Side-chain replacements in a minibinder against a Geothrix DUF3768 protein

The target was a DUF3768 domain-containing protein from Geothrix.

Target sequence: MVMITRAGIQNERWRRLLSQEHPVSPLYARLYVTRGVHHHPRGYEALRWLLTCPTQTDDGINPWGDCDMLKVVLDGDTFYLKVDCYARSWGPNEASEDPANDEMTTRVYTCMLAGEY

Starting binder sequence: GIIYVRVVIEKEDLDPESARNIPLTVFKVIKKVMPNSKDFTLIIEFLPDKIIIKITIESEEKLKRFIKLLEEEGKTAVAKAFRKFLEEYQQ

Predicted structure:
Amino acid sequence: MVMITRAGIQNERWRRLLSQEHPVSPLYARLYVTRGVHHHPRGYEALRWLLTCPTQTDDGINPWGDCDMLKVVLDGDTFYLKVDCYARSWGPNEASEDPANDEMTTRVYTCMLAGEY
Amino acid sequence: GIIYVRVVIEKEDLDPESARNIPLTVFKVIKKVMPNSKDFTLIIEFLPDKIIIKITIESEEKLKRFIKLLEEEGKTAVAKAFRKFLEEYQQ
């Protein structure tokens, strides 16, 4: 059993909010969809599943409980939803010092094929 | 050529139907309008008071179809933002 970290709880909370109504929120988040997912015949189904699925605790993809990578396999092709936690600084290249703290963190979700990773 | 579209939607302007499932609906409609686009961008930014949607669209005609399909999906406030972009683009 993988214990979910405090950062993982926030990553999962905001993942669910990407597909739902958005009340006023202090969180900054971005969603990218890659060209490969766009072109794939199952790309929409993959994104829908990855945004709405239950928390994945598979020790192959989420061994530390951070919930920062999810996957689904459709028609033999692997799709990922990766979340990167950046500082709210004006430079997007800096990791958040405390990913569990939403006030310090910008979450960037990227849906991609395994070959694009 | 390729049109780089950026729209801003204030959350206070979102009716409940427009707010529901924006990322999935936008992606679904883009795939219908441009199933084989070579230059694809879809970025959706969620901020405390607004949503910013950035897409690439291959032509003005496809942008018009994208807007119509958003309206058919019940995304009235989202479609309105893209229609405002279209009107400014045409000037």
């Amino acid at each position: 059993m993988v214990m979910i970290t405090r950062a993982g709880i926030q990553n999962e909370r905001w993942r669910r909010l990407l597909s739902q109504e958005h009340p006023v929120s202090p969180l900054y988040a971005r969603l990218y969809v890659t060209r490969g997912v766009h072109h794939h015949p199952r790309g929409y189904e993959a994104l829908r599943w990855l945004l709405t699925c239950p928390t994945q605790t598979d020790d192959g993809i989420n061994p530390w409980g951070d919930c920062d990578m999810l996957k689904v396999v459709l028609d033999g092709d692997t799709f990922y939803l990766k979340v990167d936690c950046y500082a709210r600084s004006w430079g997007p290249n800096e990791a958040s010092e405390d990913p569990a703290n939403d006030e310090m963190t910008t979450r960037v979700y990227t849906c991609m094929l395994a070959g694009e990773y | 050529g390729i049109i780089y579209v950026r729209v801003v939607i204030e959350k206070e302007d979102l009716d409940p139907e427009s707010a529901r499932n924006i990322p999935l609906t936008v992606f679904k409609v883009i795939k219908k309008v441009m199933p084989n686009s070579k230059d694809f961008t879809l970025i959706i930014e969620f901020l405390p008071d607004k949503i910013i949607i950035k897409i690439t669209i291959e032509s003005e005609e496809k942008l018009k179809r994208f807007i119509k399909l958003l309206e058919e999906e019940g995304k009235t406030a989202v479609a309105k933002a893209f229609r405002k972009f279209l009107e400014e683009y045409q000037q």

All structures and binding outcomes described here were computed, and none was measured experimentally.

The first variant, K31S/I44L, was compared with the starting binder, the initial reference. Binder Lys31, in the first helix, had hydrogen-bonded to the backbone of target His38 and His40, while Ile44, in the second strand, paired with target Leu31. The variant was predicted to bind more loosely. Leu44 kept the backbone pairing, but Ser31 only grazed target His38, probably being too short to reach lysine's partners.

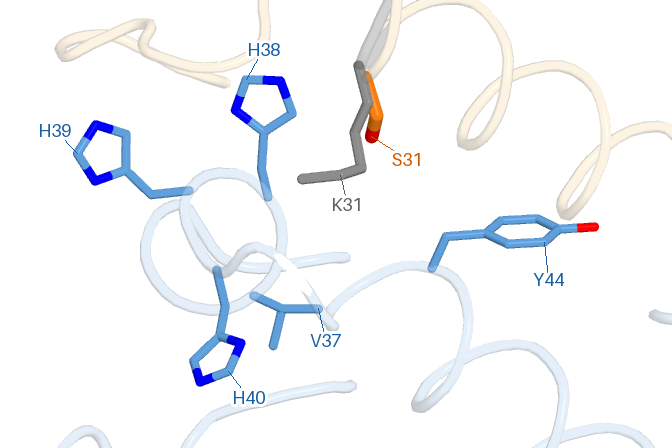
K31S near target His38, His39 and His40, with the old side chain gray, the new one orange and target residues blue. These views use one predicted model apiece and draw its polar contacts as dashes; some don't hold up in repeat predictions, and the text doesn't count them.

In A19G/I51A, binder loop residue Ala19 had rested against target Glu21, and third-strand Ile51 had grazed target His22. The modeled complex was destabilized. Both positions now made only marginal contact, and binder Ile43 left target Tyr32. Trimming both side chains may have loosened the interface and its support.

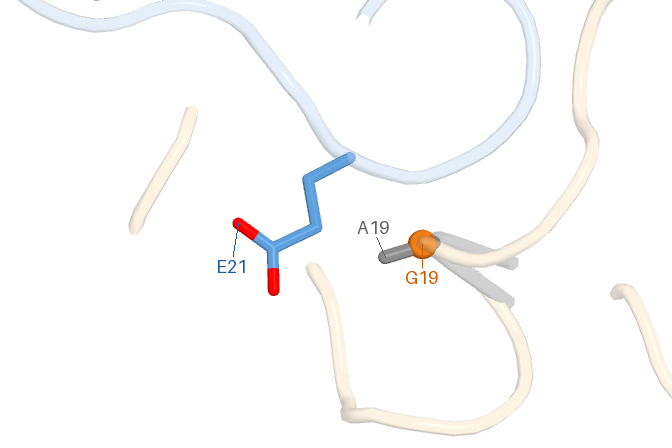
A19G beside target Glu21.

F40E/F46A replaced two binder aromatics: loop residue Phe40 had lain against target Val33, Thr34, Arg35 and His38, and second-strand Phe46 against Leu18, His22 and Ala29. Predicted binding was far worse. No reliable binding mode emerged, plausibly because neither glutamate nor alanine could supply a ring's broad nonpolar surface.

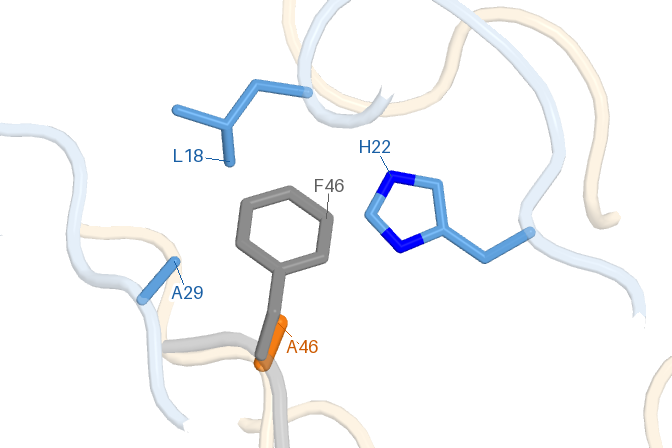
F46A with target Leu18, His22 and Ala29.

F27R/K31N altered the binder's first helix, where Phe27 had nestled among target Val33, Val37, His38, Gly43, Tyr44 and Leu47, next to the hydrogen bonds of Lys31. The outcome was a steep decline in predicted binding. The binder could not be placed with confidence. Burying a charge in a largely nonpolar pocket was probably costly, although the shorter Asn31 may have contributed.

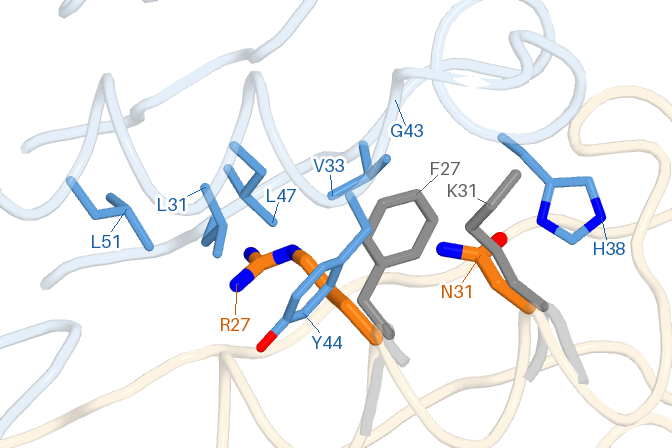
F27R/K31N laid onto the earlier design's pose, near target Val33, His38, Tyr44 and Leu47.

L24Y/F27H changed binder Phe27 together with Leu24, which had contacted Tyr44, Leu47, Arg48 and Leu51 on a target helix. It likely made a much looser binder than the reference. The docking was uncertain, suggesting that this hydrophobic surface poorly accommodated the bulkier tyrosine, the more polar histidine, or both.

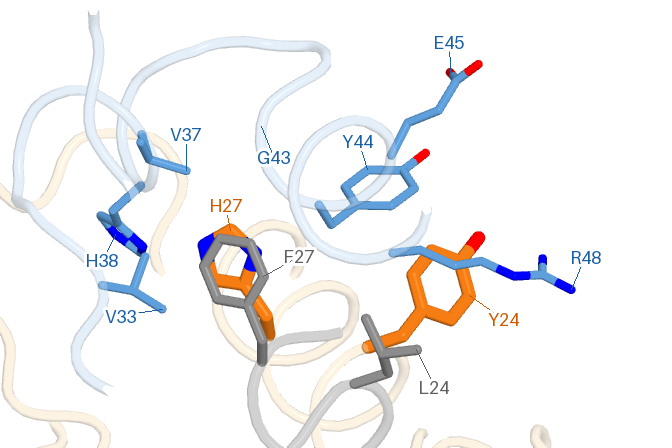
F27H/L24Y with target Val33, His38, Tyr44 and Arg48.

I43V/E45K lay in the binder's second strand, where Ile43 had touched target Tyr32 and Glu45 had formed a salt bridge with target Arg30. The modeled complex was strongly destabilized. No dependable arrangement was found. Lysine would turn attraction to the arginine into repulsion, a likely cause, though the valine was not tested alone.

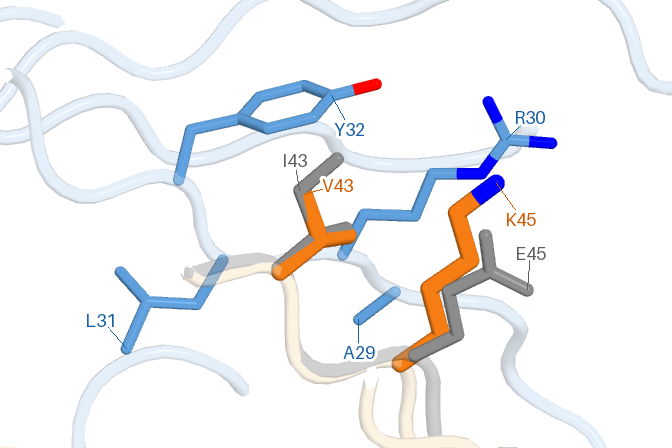
E45K/I43V laid onto the earlier design's pose, beside target Arg30 and Tyr32.

In L24Q/F46S, the replaced binder residues had covered the target helix around Leu47 and the patch around Leu18, respectively. Computed binding was much worse. The interface was left unresolved, consistent with polar side chains removing two hydrophobic anchors at once.

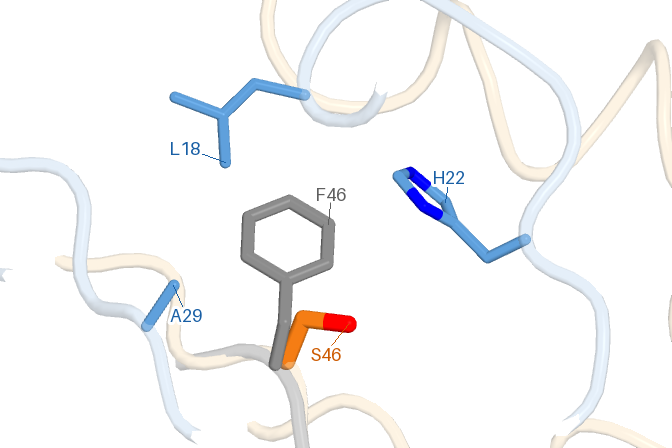
F46S laid onto the earlier design's pose, near target Leu18, His22 and Ala29.

F40Y/I43E replaced the binder ring lying along target Val33 to Arg35 and His38, and the isoleucine touching target Tyr32. The outcome was an improvement in predicted binding. Glu43 formed a salt bridge with target Arg30, while Tyr40 retained only the His38 contact, which binder Ile30 now shared. Added charge complementarity may have helped, but the replacements were not separated. This variant became the reference.

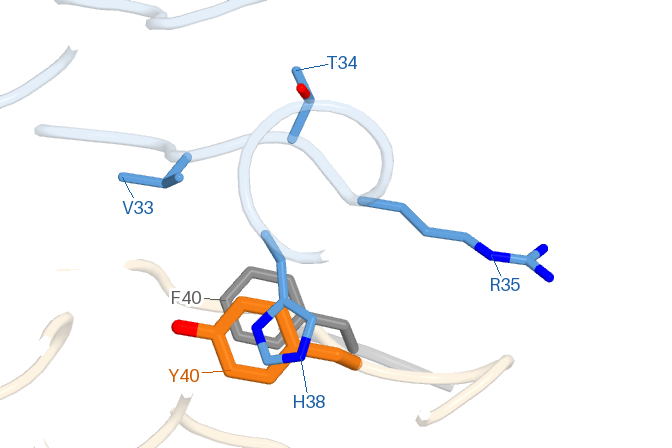
F40Y with target Val33, Thr34, Arg35 and His38.

L24S/I44Y changed the binder leucine facing the target helix and the isoleucine whose backbone paired with target Leu31. The binder was predicted to be far looser. Its position could not be established. Serine presumably left the hydrophobic patch uncovered, and tyrosine may have crowded the paired strands.

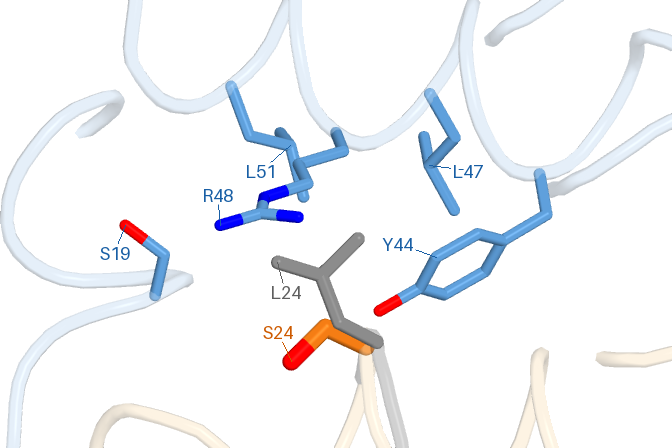
L24S laid onto the earlier design's pose, facing target Tyr44, Leu47, Arg48 and Leu51.

In E43D/F46Y, binder Glu43 had bridged to target Arg30, and Phe46 in this reference had contacted target Leu18, Leu27 and Ala29. The modeled complex was destabilized. Asp43 kept the salt bridge and touched target Tyr32, but binder Glu45 lost its own bridge and binder Lys54 lay near the like-charged Arg30. Tyr46 kept its backbone pairing yet packed only against Leu18. Poorer charge pairing or poorer packing could have been responsible.

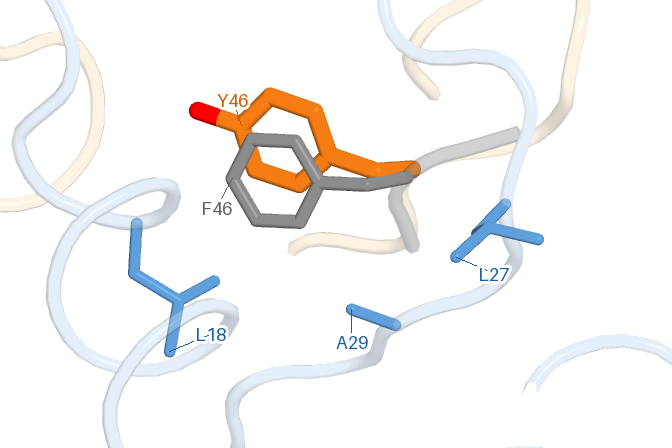
F46Y with target Leu18, Leu27 and Ala29.

K28Y/T41E replaced binder Lys28, which had leaned on target Tyr44 from the first helix, and second-strand Thr41, which had no persistent target contact. Predicted binding was better. Tyr28 kept the Tyr44 contact, and Glu41 reached target Thr34. Ring-to-ring packing or an acid near target Arg35 may have helped. Both replacements entered the reference.

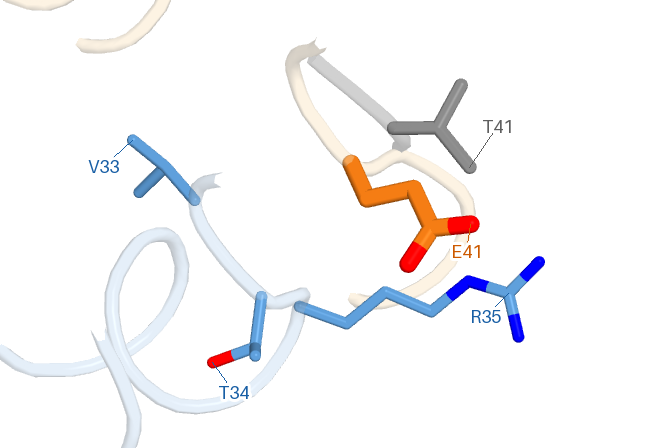
T41E beside target Val33, Thr34 and Arg35.

P16Y/S37F altered two binder loops, where Pro16 had brushed target Glu21 and Ser37 had brushed target His38 and His39. The outcome was a gain in predicted binding. Tyr16 made no lasting contact, while the Phe37 backbone hydrogen-bonded to His39. Binder Tyr40 gained packing against target Val33 and Thr34 and a hydrogen bond to the Val33 backbone, although binder Leu42 lost its backbone pairing there and Lys38 left His39. The benefit may have been indirect, through a resettled loop. This variant became the reference.

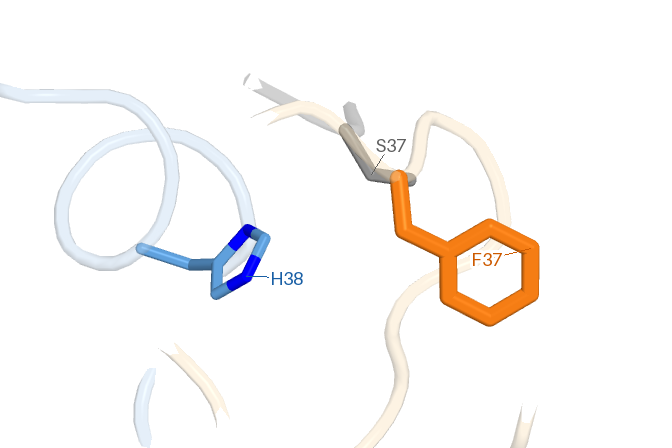
S37F beside target His38.

In P23A/E43G, binder Pro23, in the first helix, had sat against target Leu18 and Leu31, and Glu43 had by now come to pack against and hydrogen-bond with target Tyr32. The variant likely bound far more loosely. No trustworthy complex was obtained. Alanine would offer less nonpolar surface, and glycine would remove the side-chain contacts and tends to weaken strands.

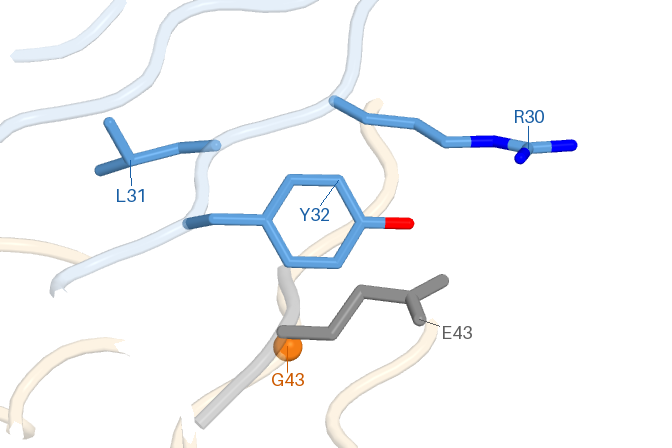
E43G laid onto the earlier design's pose, beside target Arg30, Leu31 and Tyr32.

L24V/P48Y replaced binder Leu24, on the target helix, and loop residue Pro48, which had met target Pro26 and Tyr28. The modeled complex was greatly destabilized. The binder's orientation was uncertain. Valine, though hydrophobic, is shorter and less suited to helices, and losing proline may have reshaped the turn.

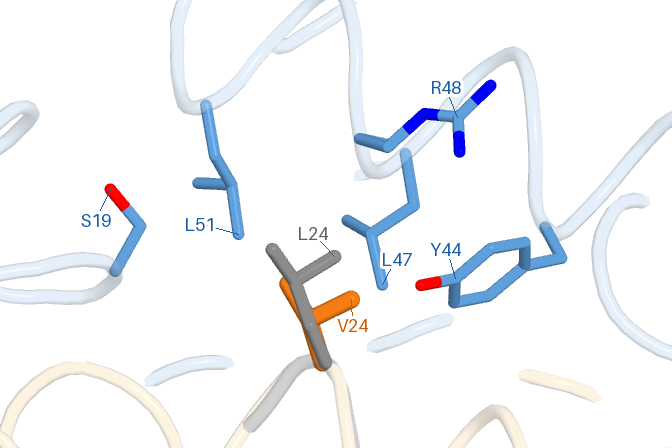
L24V laid onto the earlier design's pose, facing target Tyr44, Leu47, Arg48 and Leu51.

R20Q/Y40W changed binder loop residue Arg20, which had skimmed target Ser19, and Tyr40, which had fitted against target Val33, Thr34, Arg35 and His38. Computed binding was far worse. No convincing binding mode remained. Tryptophan may have been too large and would lack tyrosine's hydroxyl, but an effect of Gln20 could not be excluded.

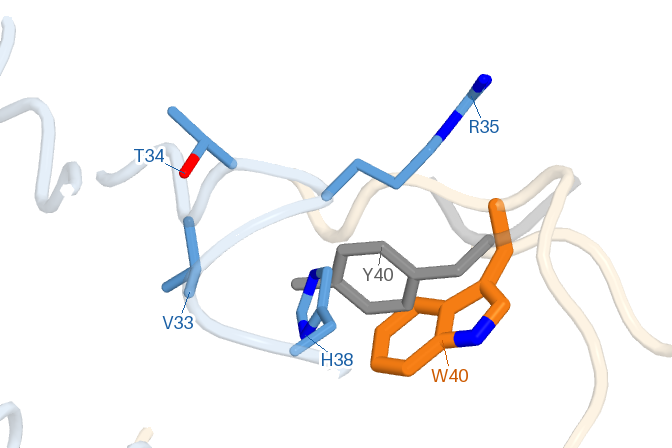
Y40W with target Val33, Thr34, Arg35 and His38.

P23M/P35K replaced two binder prolines, one against target Leu18 and Leu31 and the other in a loop just touching target His38 and His39. The outcome was a large decline in predicted binding. With no secure placement, contacts could not explain the result. Since methionine, like alanine, is nonpolar, proline's shape or rigidity may have mattered at position 23, or equally at 35.

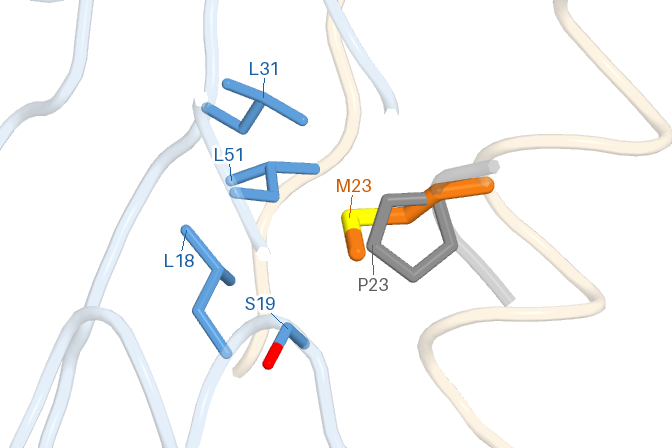
P23M with target Leu18, Ser19, Leu31 and Leu51.

The best design overall carried P16Y/K28Y/S37F/F40Y/T41E/I43E. It was predicted to bind far better than the starting binder, with a confidently modeled interface in which binder Glu41 formed a salt bridge with target Arg35.

Final binder sequence: GIIYVRVVIEKEDLDYESARNIPLTVFYVIKKVMPNFKDYELEIEFLPDKIIIKITIESEEKLKRFIKLLEEEGKTAVAKAFRKFLEEYQQ

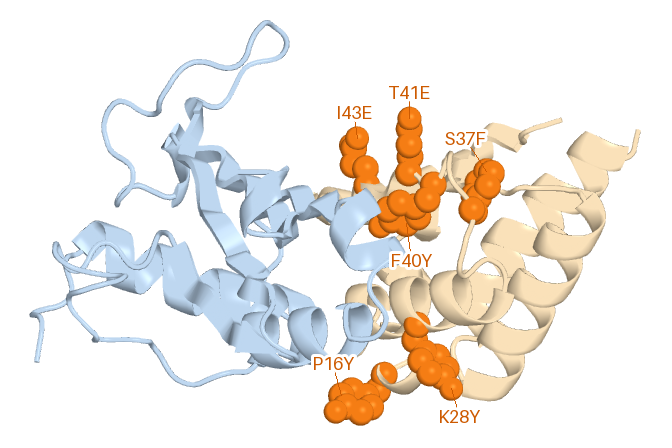
The final complex, with the target pale blue, the binder pale orange and side chains that differ from the start as orange spheres.

Because replacements came in pairs, the preferences of individual positions remain inferences. The predictions favored a binder helix presenting compact Pro23 to target Leu18 and Leu31, and hydrophobic Leu24 and Phe27 to the surface around target Tyr44 and Leu47. Tyr28 suited target Tyr44, and the long Lys31 reached the backbone of target His38 and His40. In the following binder loop, tyrosine fitted position 40, with Phe37 nearby.

Along the binder's second strand, the predictions favored backbone pairing of Ile44 and Phe46 with target Leu31 and Ala29, a phenylalanine ring against target Leu18, and glutamates at 41, 43 and 45 facing target Arg35, Tyr32 and Arg30, respectively. They argued against shrinking the hydrophobic anchors or making them polar, shortening Lys31, placing tryptophan or glutamate at 40, bringing positive charge near target Arg30, and replacing the binder prolines at 23, 35 and 48.